The antibody Fv considered here covers a surface near the C-terminus of a Trm112 family protein from a Nitrosopumilales archaeon, made up of two helical stretches, the loop between them and the end of the chain. None of these binders has been made or assayed, and all structures and binding effects are computed predictions.

Target: MRRSMLDILACPIDKYYPLELIEIDTAEDKIIKENVIKEGILFCSQCSRFYPIIEEIPVMLPDELRDKEKDIQFLQKWQEKIPSKIIKNGNPWHL

Starting Fv: VH: EVHLQQSGPELVKPGASVKMSCKTSGYKGTVYRIHWMKQSHGKSLEWIGGILANTGEATYNQKFKVRATLTVGRSSSTAYMDLRSLTSEDSAVYYCVRIDWIKNQLKVVWGAGTTVTVSS VL: DIVLTQSPGSLTVSLGQRATISCRASESLLLVSTNFLHWYQQKPGQSPKLLIYRGSTLAFGIPARFNGSGSGTDFALTINPVEADDVATYFCQQYLLLEFTFGGGTKLEIK

Numbering runs sequentially along each chain and follows no antibody scheme. At the start, the heavy chain lies over the target's Glu80 to Ser84. The light chain meets the target helix from Glu69 to Gln76, shares the loop at Gln79 and Glu80, and reaches Ser84, Ile87, Lys88 and Leu95.

The first design carries heavy-chain T55I, in CDR-H2, where the threonine has no lasting contact with the target. The mutation is predicted to strengthen binding and becomes the running best. Ile55 packs against the target's Pro83, although light-chain Thr34 loses its hydrogen bond to the target's Gln76. The larger, nonpolar side chain probably suits the proline ring.

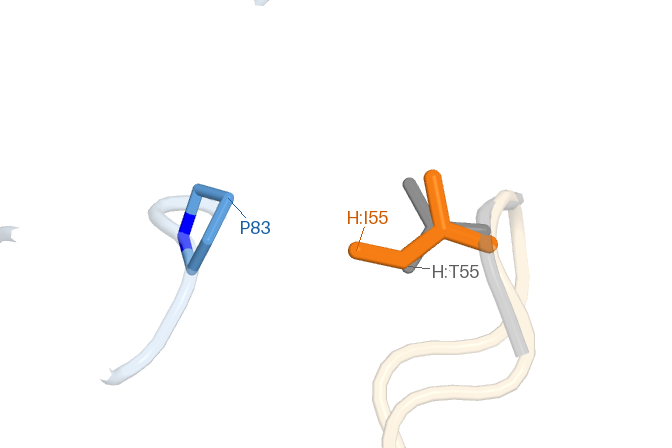
Heavy-chain T55I beside the target's Pro83, with the old side chain in gray, the new one in orange and target residues in blue. The close-ups each come from a single predicted structure, whose polar contacts are dashed; the text goes by what most predictions agree on, which may be fewer bonds.

Heavy-chain Y32R is paired with light-chain Y95T. Tyr32 only grazes the target's Glu80, whereas Tyr95, in CDR-L3, packs against the target's Gln79 and Glu80 and hydrogen-bonds to the latter. The modelled interface deteriorates sharply. Arg32 rests against the target's Lys81 and nearby heavy-chain contacts rearrange, while Thr95 holds nothing consistently. Threonine is probably too short to replace the tyrosine, though arginine beside a lysine may also contribute.

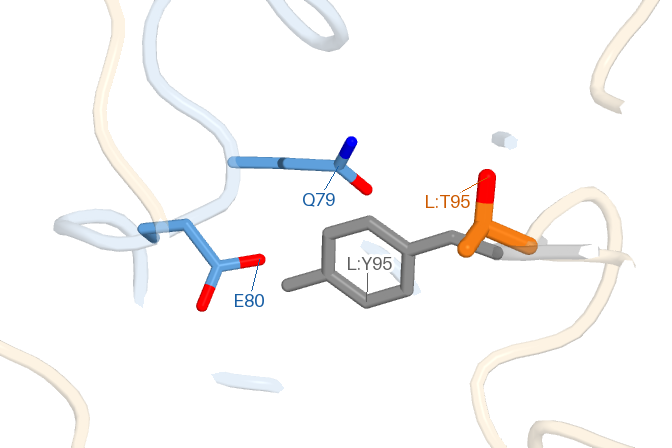
Light-chain Y95T with the target's Gln79 and Glu80.

Light-chain F36G/L97S shrinks two side chains, which lie against the target's Gln76 and Leu95 respectively. The pair is expected to reduce affinity greatly. The Fv cannot be placed on the target with confidence, so there are no new contacts to interpret. Glycine might loosen CDR-L1, but this design cannot separate the two mutations.

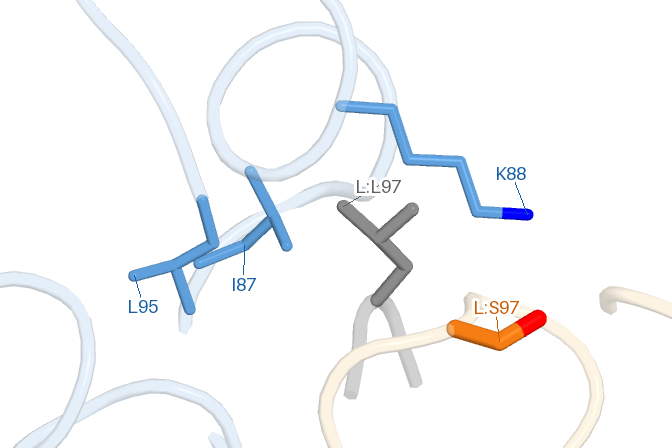
Light-chain L97S, with the variant laid onto the earlier pose, near the target's Ile87, Lys88 and Leu95.

In heavy-chain H35W/L52F, larger rings replace a histidine that hydrogen-bonds to the target's Glu80 and a leucine that packs on its Lys81 and Pro83. This is predicted to impair binding severely, and again no reliable pose emerges. Crowding against the target loop is a plausible cause.

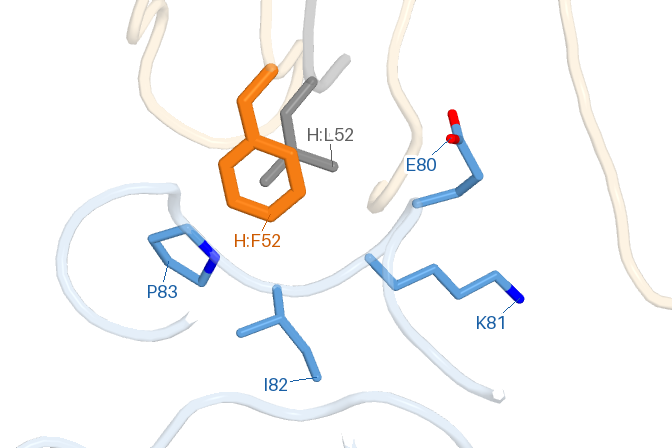
Heavy-chain L52F with the target's Glu80, Lys81, Ile82 and Pro83.

Next comes heavy-chain E57D with light-chain F36N. Glu57 packs against the target's Pro83 and Ser84 and hydrogen-bonds to the serine's side chain and backbone, while Phe36 leans on the target's Gln76. The modelled interface improves, and both mutations join the running best.

Asp57 keeps the hydrogen bonds with less packing, and Asn36 merely brushes Gln76. Light-chain Leu31 moves from the target's Leu95 onto Gln76, light-chain Val32 reaches the target's Gln73, and heavy-chain Arg33 gains a backbone hydrogen bond with the target's Glu80, although heavy-chain Trp101 leaves the target's Lys77. The shorter acid may hold the serine with less flexibility, or the smaller residue at 36 may let CDR-L1 settle. Neither can be credited alone.

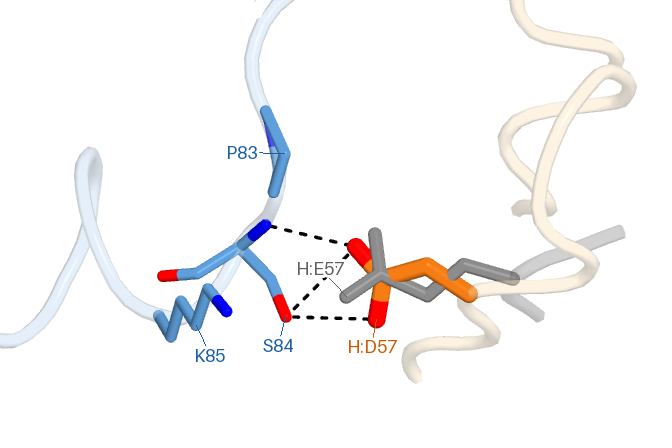
Heavy-chain E57D with the target's Pro83, Ser84 and Lys85.

Heavy-chain T59A with light-chain L31I alters a threonine at the fringe of the target's Ser84 and Lys88, and a CDR-L1 leucine packed against its Ile72 and Gln76. The combination is predicted to weaken binding. Ala59 grazes only Lys88, Ile31 keeps Gln76 but loses Ile72, and heavy-chain Arg33 gives up its backbone bond to the target's Glu80. Either substitution could account for the decline.

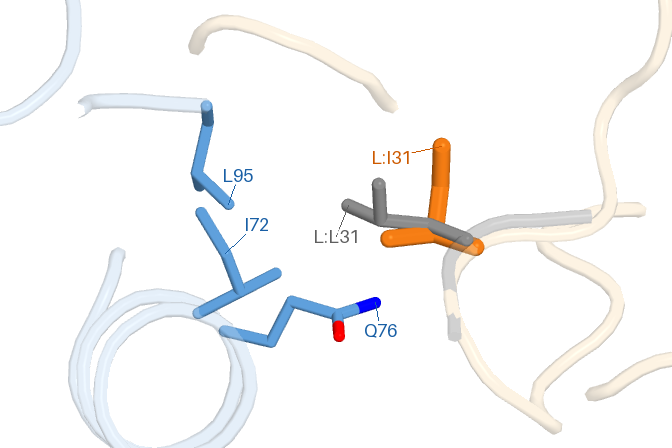
Light-chain L31I with the target's Ile72, Gln76 and Leu95.

Light-chain L97F enlarges the CDR-L3 residue that touches the target's terminal Leu95. Predicted binding is essentially unchanged, and the running best stands. Phe97 retains that packing, and the backbones of light-chain residues 97 and 98 hydrogen-bond to the target's Gln79. The site appears to have room for a ring without rewarding it.

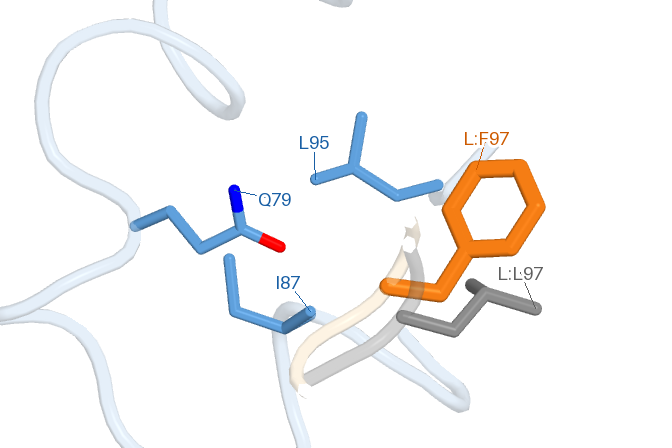
Light-chain L97F with the target's Gln79, Ile87 and Leu95.

Heavy-chain L52F now appears alone, replacing the CDR-H2 leucine on the target's Lys81 and Pro83. It is expected to reduce affinity substantially. Phe52 keeps both partners and adds the target's Ile82, and heavy-chain Trp101 meets the target's Lys77 and Trp78. These added contacts do not explain the loss, though the rigid ring may fit the loop less comfortably than leucine.

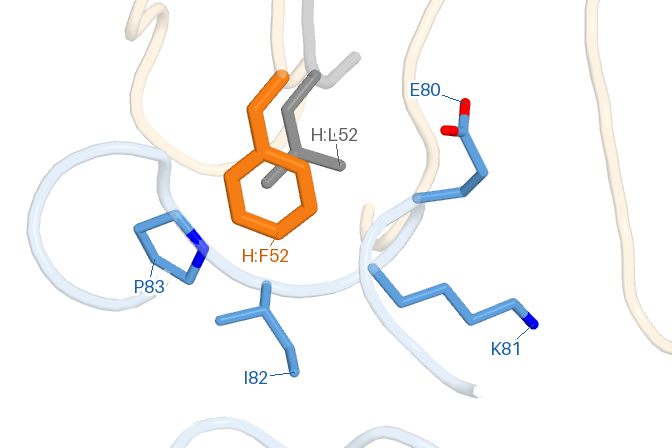
Heavy-chain L52F against the target's Glu80, Lys81, Ile82 and Pro83.

Light-chain L31I/L97F changes both the leucine on the target's Ile72 and Gln76 and the leucine on its Leu95. Expected affinity stays about level, and neither mutation is kept. Ile31 again leaves Ile72, Phe97 behaves as before, and heavy-chain Arg33 loses its backbone bond to the target's Glu80. Isoleucine is tolerated here, which hints that heavy-chain T59A contributed to the earlier decline.

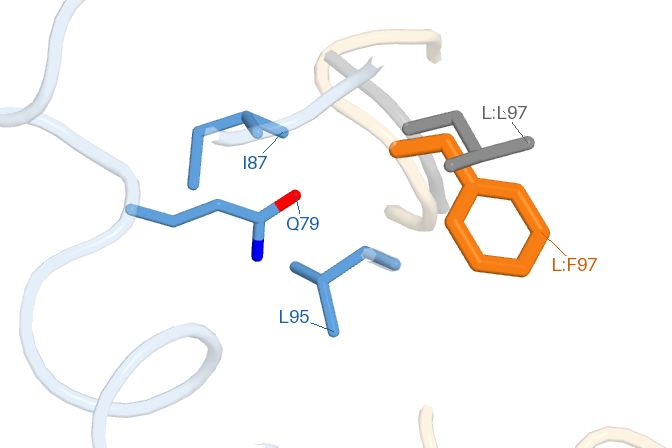
Light-chain L97F beside the target's Gln79, Ile87 and Leu95.

Heavy-chain A58T is combined with light-chain L97S. Ala58 has no persistent partner, and Leu97 packs on the target's Leu95. Together they are expected to enhance affinity, and this design becomes the running best.

Thr58 just reaches the target's Ser84. Ser97 still packs against Leu95 and now hydrogen-bonds to its backbone, while the serine's own backbone bonds to the target's Gln79 and Lys88. Light-chain Leu98 also bonds to Gln79, and heavy-chain Arg33 loses its backbone link to the target's Glu80. A small hydroxyl side chain may suit the polar end of the target chain, but the threonine's share is unknown. The result also casts suspicion on the glycine in light-chain F36G/L97S, although the background differs.

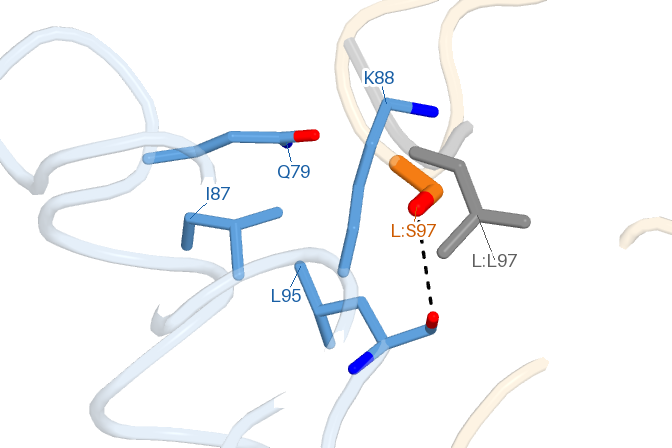
Light-chain L97S with the target's Gln79, Ile87, Lys88 and Leu95.

Heavy-chain I99F with light-chain L96D changes both third CDRs. Ile99 packs on the target's Glu80, and Leu96 skims its Gln79. The design is predicted to weaken binding markedly. The Fv shifts its pose, and neither new residue keeps a stable contact. Extra bulk at Glu80, or a new negative charge near it, could upset the original fit.

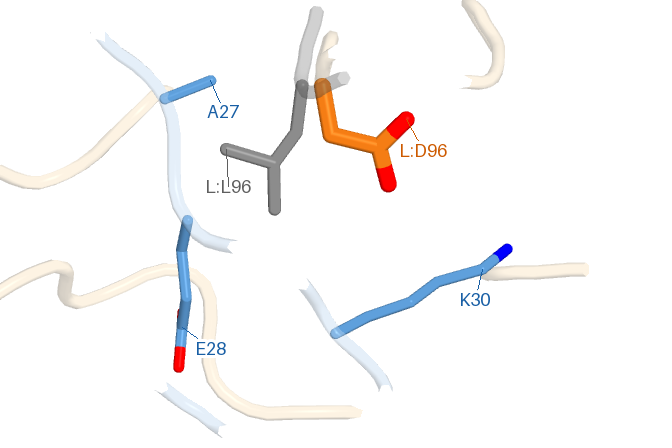
Light-chain L96D, with the old binder laid onto the new pose, near the target's Ala27, Glu28 and Lys30.

Heavy-chain R33Y comes with light-chain L31R. Arg33, in CDR-H1, packs against the target's Glu80 and hydrogen-bonds to the backbone of its Ile82, while Leu31 covers the target's Ile72 and Gln76. The modelled interface deteriorates considerably. Tyr33 preserves the arginine's contacts and adds backbone bonds at the target's Glu80 and Ser84, but Arg31 scarcely meets Gln76 and heavy-chain Ile55 comes off the target's Pro83. Lost packing and the removal of a positive charge beside Glu80 are both possible causes.

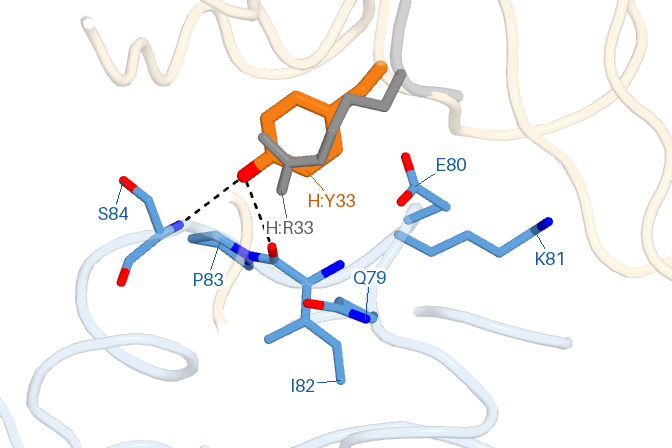
Heavy-chain R33Y with the target loop and helix from Gln79 to Ser84.

Light-chain L31H alone replaces the leucine on the target's Ile72 and Gln76. The modelled interface is neither appreciably better nor worse, so leucine stays. His31 makes only glancing contact with those residues and the target's Leu95, which light-chain Leu96 now packs against. Close packing at position 31 seems dispensable.

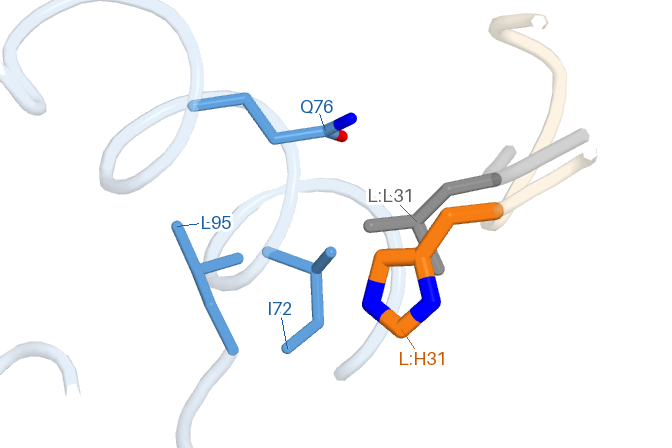
Light-chain L31H with the target's Ile72, Gln76 and Leu95.

Heavy-chain L52F returns on the current running best, where the leucine still sits on the target's Lys81 and Pro83. It is predicted to impair binding, though less severely than before. Phe52 again touches both and adds the target's Ile82. The repeat suggests that shape matters more here than the extent of contact.

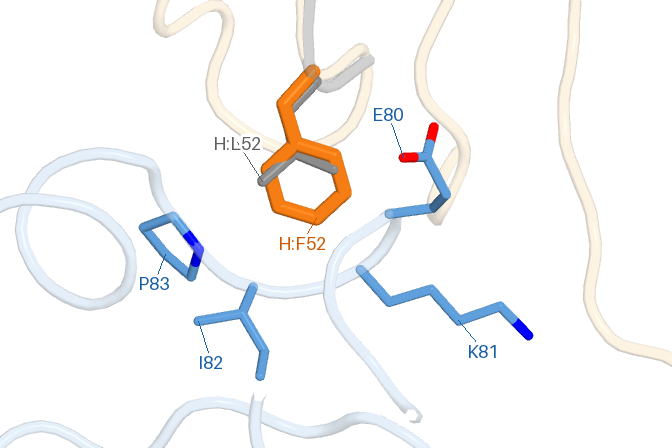
Heavy-chain L52F next to the target's Glu80, Lys81, Ile82 and Pro83.

Heavy-chain R33P/T58V replaces the arginine that engages the target's Glu80 and Ile82 backbone, and the threonine bordering its Ser84. A large reduction in affinity is expected. Pro33 still packs on Glu80 but cannot donate the hydrogen bond, and Val58 loses touch with the target. Proline removes the charge and may distort CDR-H1, making it the likelier cause, though it is not isolated.

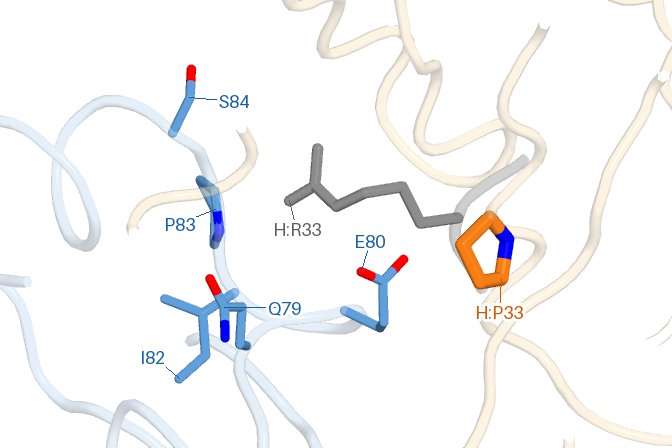
Heavy-chain R33P with the target's Gln79, Glu80, Ile82, Pro83 and Ser84.

Light-chain S33Y puts a ring in place of a CDR-L1 serine that lightly touches the target's Gln73. Predicted binding hardly moves, and the mutation is not carried forward. Tyr33 only skirts the target's Glu69 and Gln73, probably remaining mostly in solvent.

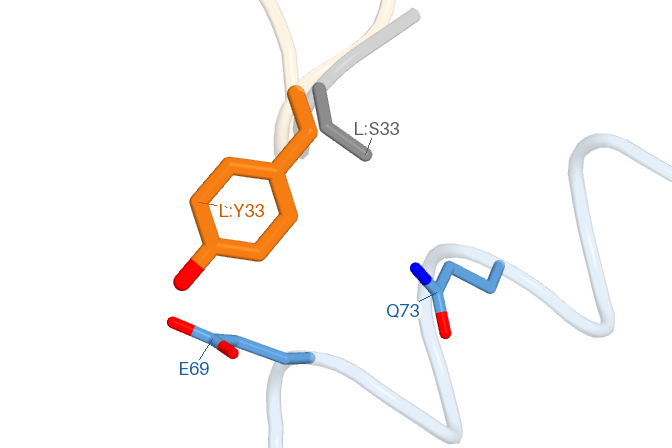
Light-chain S33Y with the target's Glu69 and Gln73.

Heavy-chain V31T with light-chain L31I changes a valine on the target's Lys81 and the leucine on its Ile72 and Gln76. Affinity is expected to remain much the same, so the running best is retained. Thr31 keeps the packing and adds a backbone hydrogen bond to Lys81, while Ile31 holds only Gln76. Both changes seem conservative enough to be tolerated, though opposing effects could cancel.

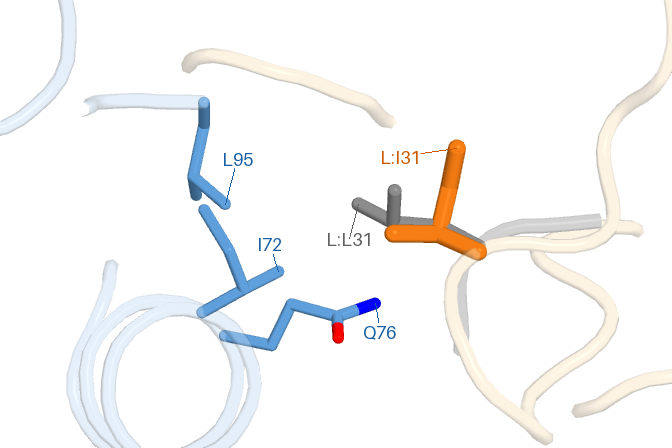
Light-chain L31I beside the target's Ile72, Gln76 and Leu95.

Heavy-chain L52E is paired with light-chain T34I. Leu52 packs against the target's Lys81 and Pro83, and Thr34 makes slight contact with its Gln76. The pair is predicted to weaken binding. Glu52 forms no lasting contact, even with the nearby lysine, and Ile34 remains as marginal as the threonine. Lost nonpolar packing at 52 is the more plausible explanation, although the mutations are not separated.

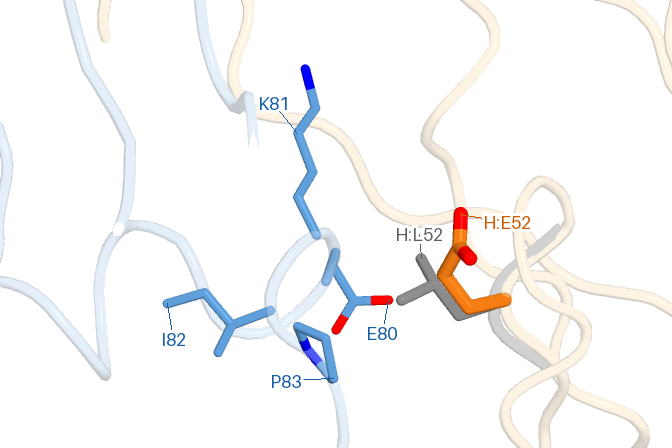
Heavy-chain L52E with the target's Glu80, Lys81, Ile82 and Pro83.

The best design overall carries heavy-chain T55I/E57D/A58T and light-chain F36N/L97S. These mutations are predicted to strengthen binding greatly relative to the start, with a confidently modelled interface.

Final Fv: VH: EVHLQQSGPELVKPGASVKMSCKTSGYKGTVYRIHWMKQSHGKSLEWIGGILANIGDTTYNQKFKVRATLTVGRSSSTAYMDLRSLTSEDSAVYYCVRIDWIKNQLKVVWGAGTTVTVSS VL: DIVLTQSPGSLTVSLGQRATISCRASESLLLVSTNNLHWYQQKPGQSPKLLIYRGSTLAFGIPARFNGSGSGTDFALTINPVEADDVATYFCQQYLSLEFTFGGGTKLEIK

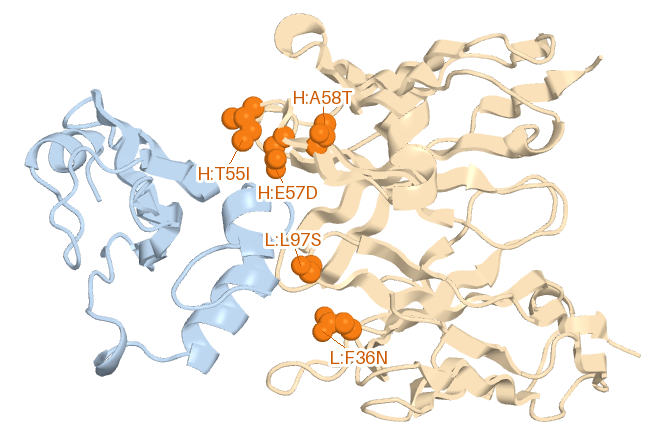
The final complex, with the target in pale blue, the binder in pale orange and side chains that differ from the start as orange spheres.

The predictions favor an interface centered on the target's Gln79 to Ser84. Around its Glu80, they favor keeping the hydrogen-bond donors heavy-chain His35 and light-chain Tyr95, the positive heavy-chain Arg33 and the aliphatic heavy-chain Ile99. Every design that replaces one of these fares much worse, though always alongside a second mutation. The target's Lys81 and Pro83 suit medium-sized aliphatic side chains, namely heavy-chain Leu52 and Ile55, and its Ser84 suits an acidic acceptor such as heavy-chain Asp57.

On the other flank, the best model has a small polar light-chain Ser97 at the target's Leu95, light-chain Leu98 on its Ile87, and light-chain Glu99 in a salt bridge with its Lys88. The edge along the target's Glu69 to Gln76 is more forgiving, accepting histidine at light-chain 31 and tyrosine at light-chain 33 without gain. The predictions argue most directly against phenylalanine at heavy-chain 52. From paired mutations, they also discourage an acid there, added bulk around the target's Glu80, proline at heavy-chain 33 and glycine at light-chain 36.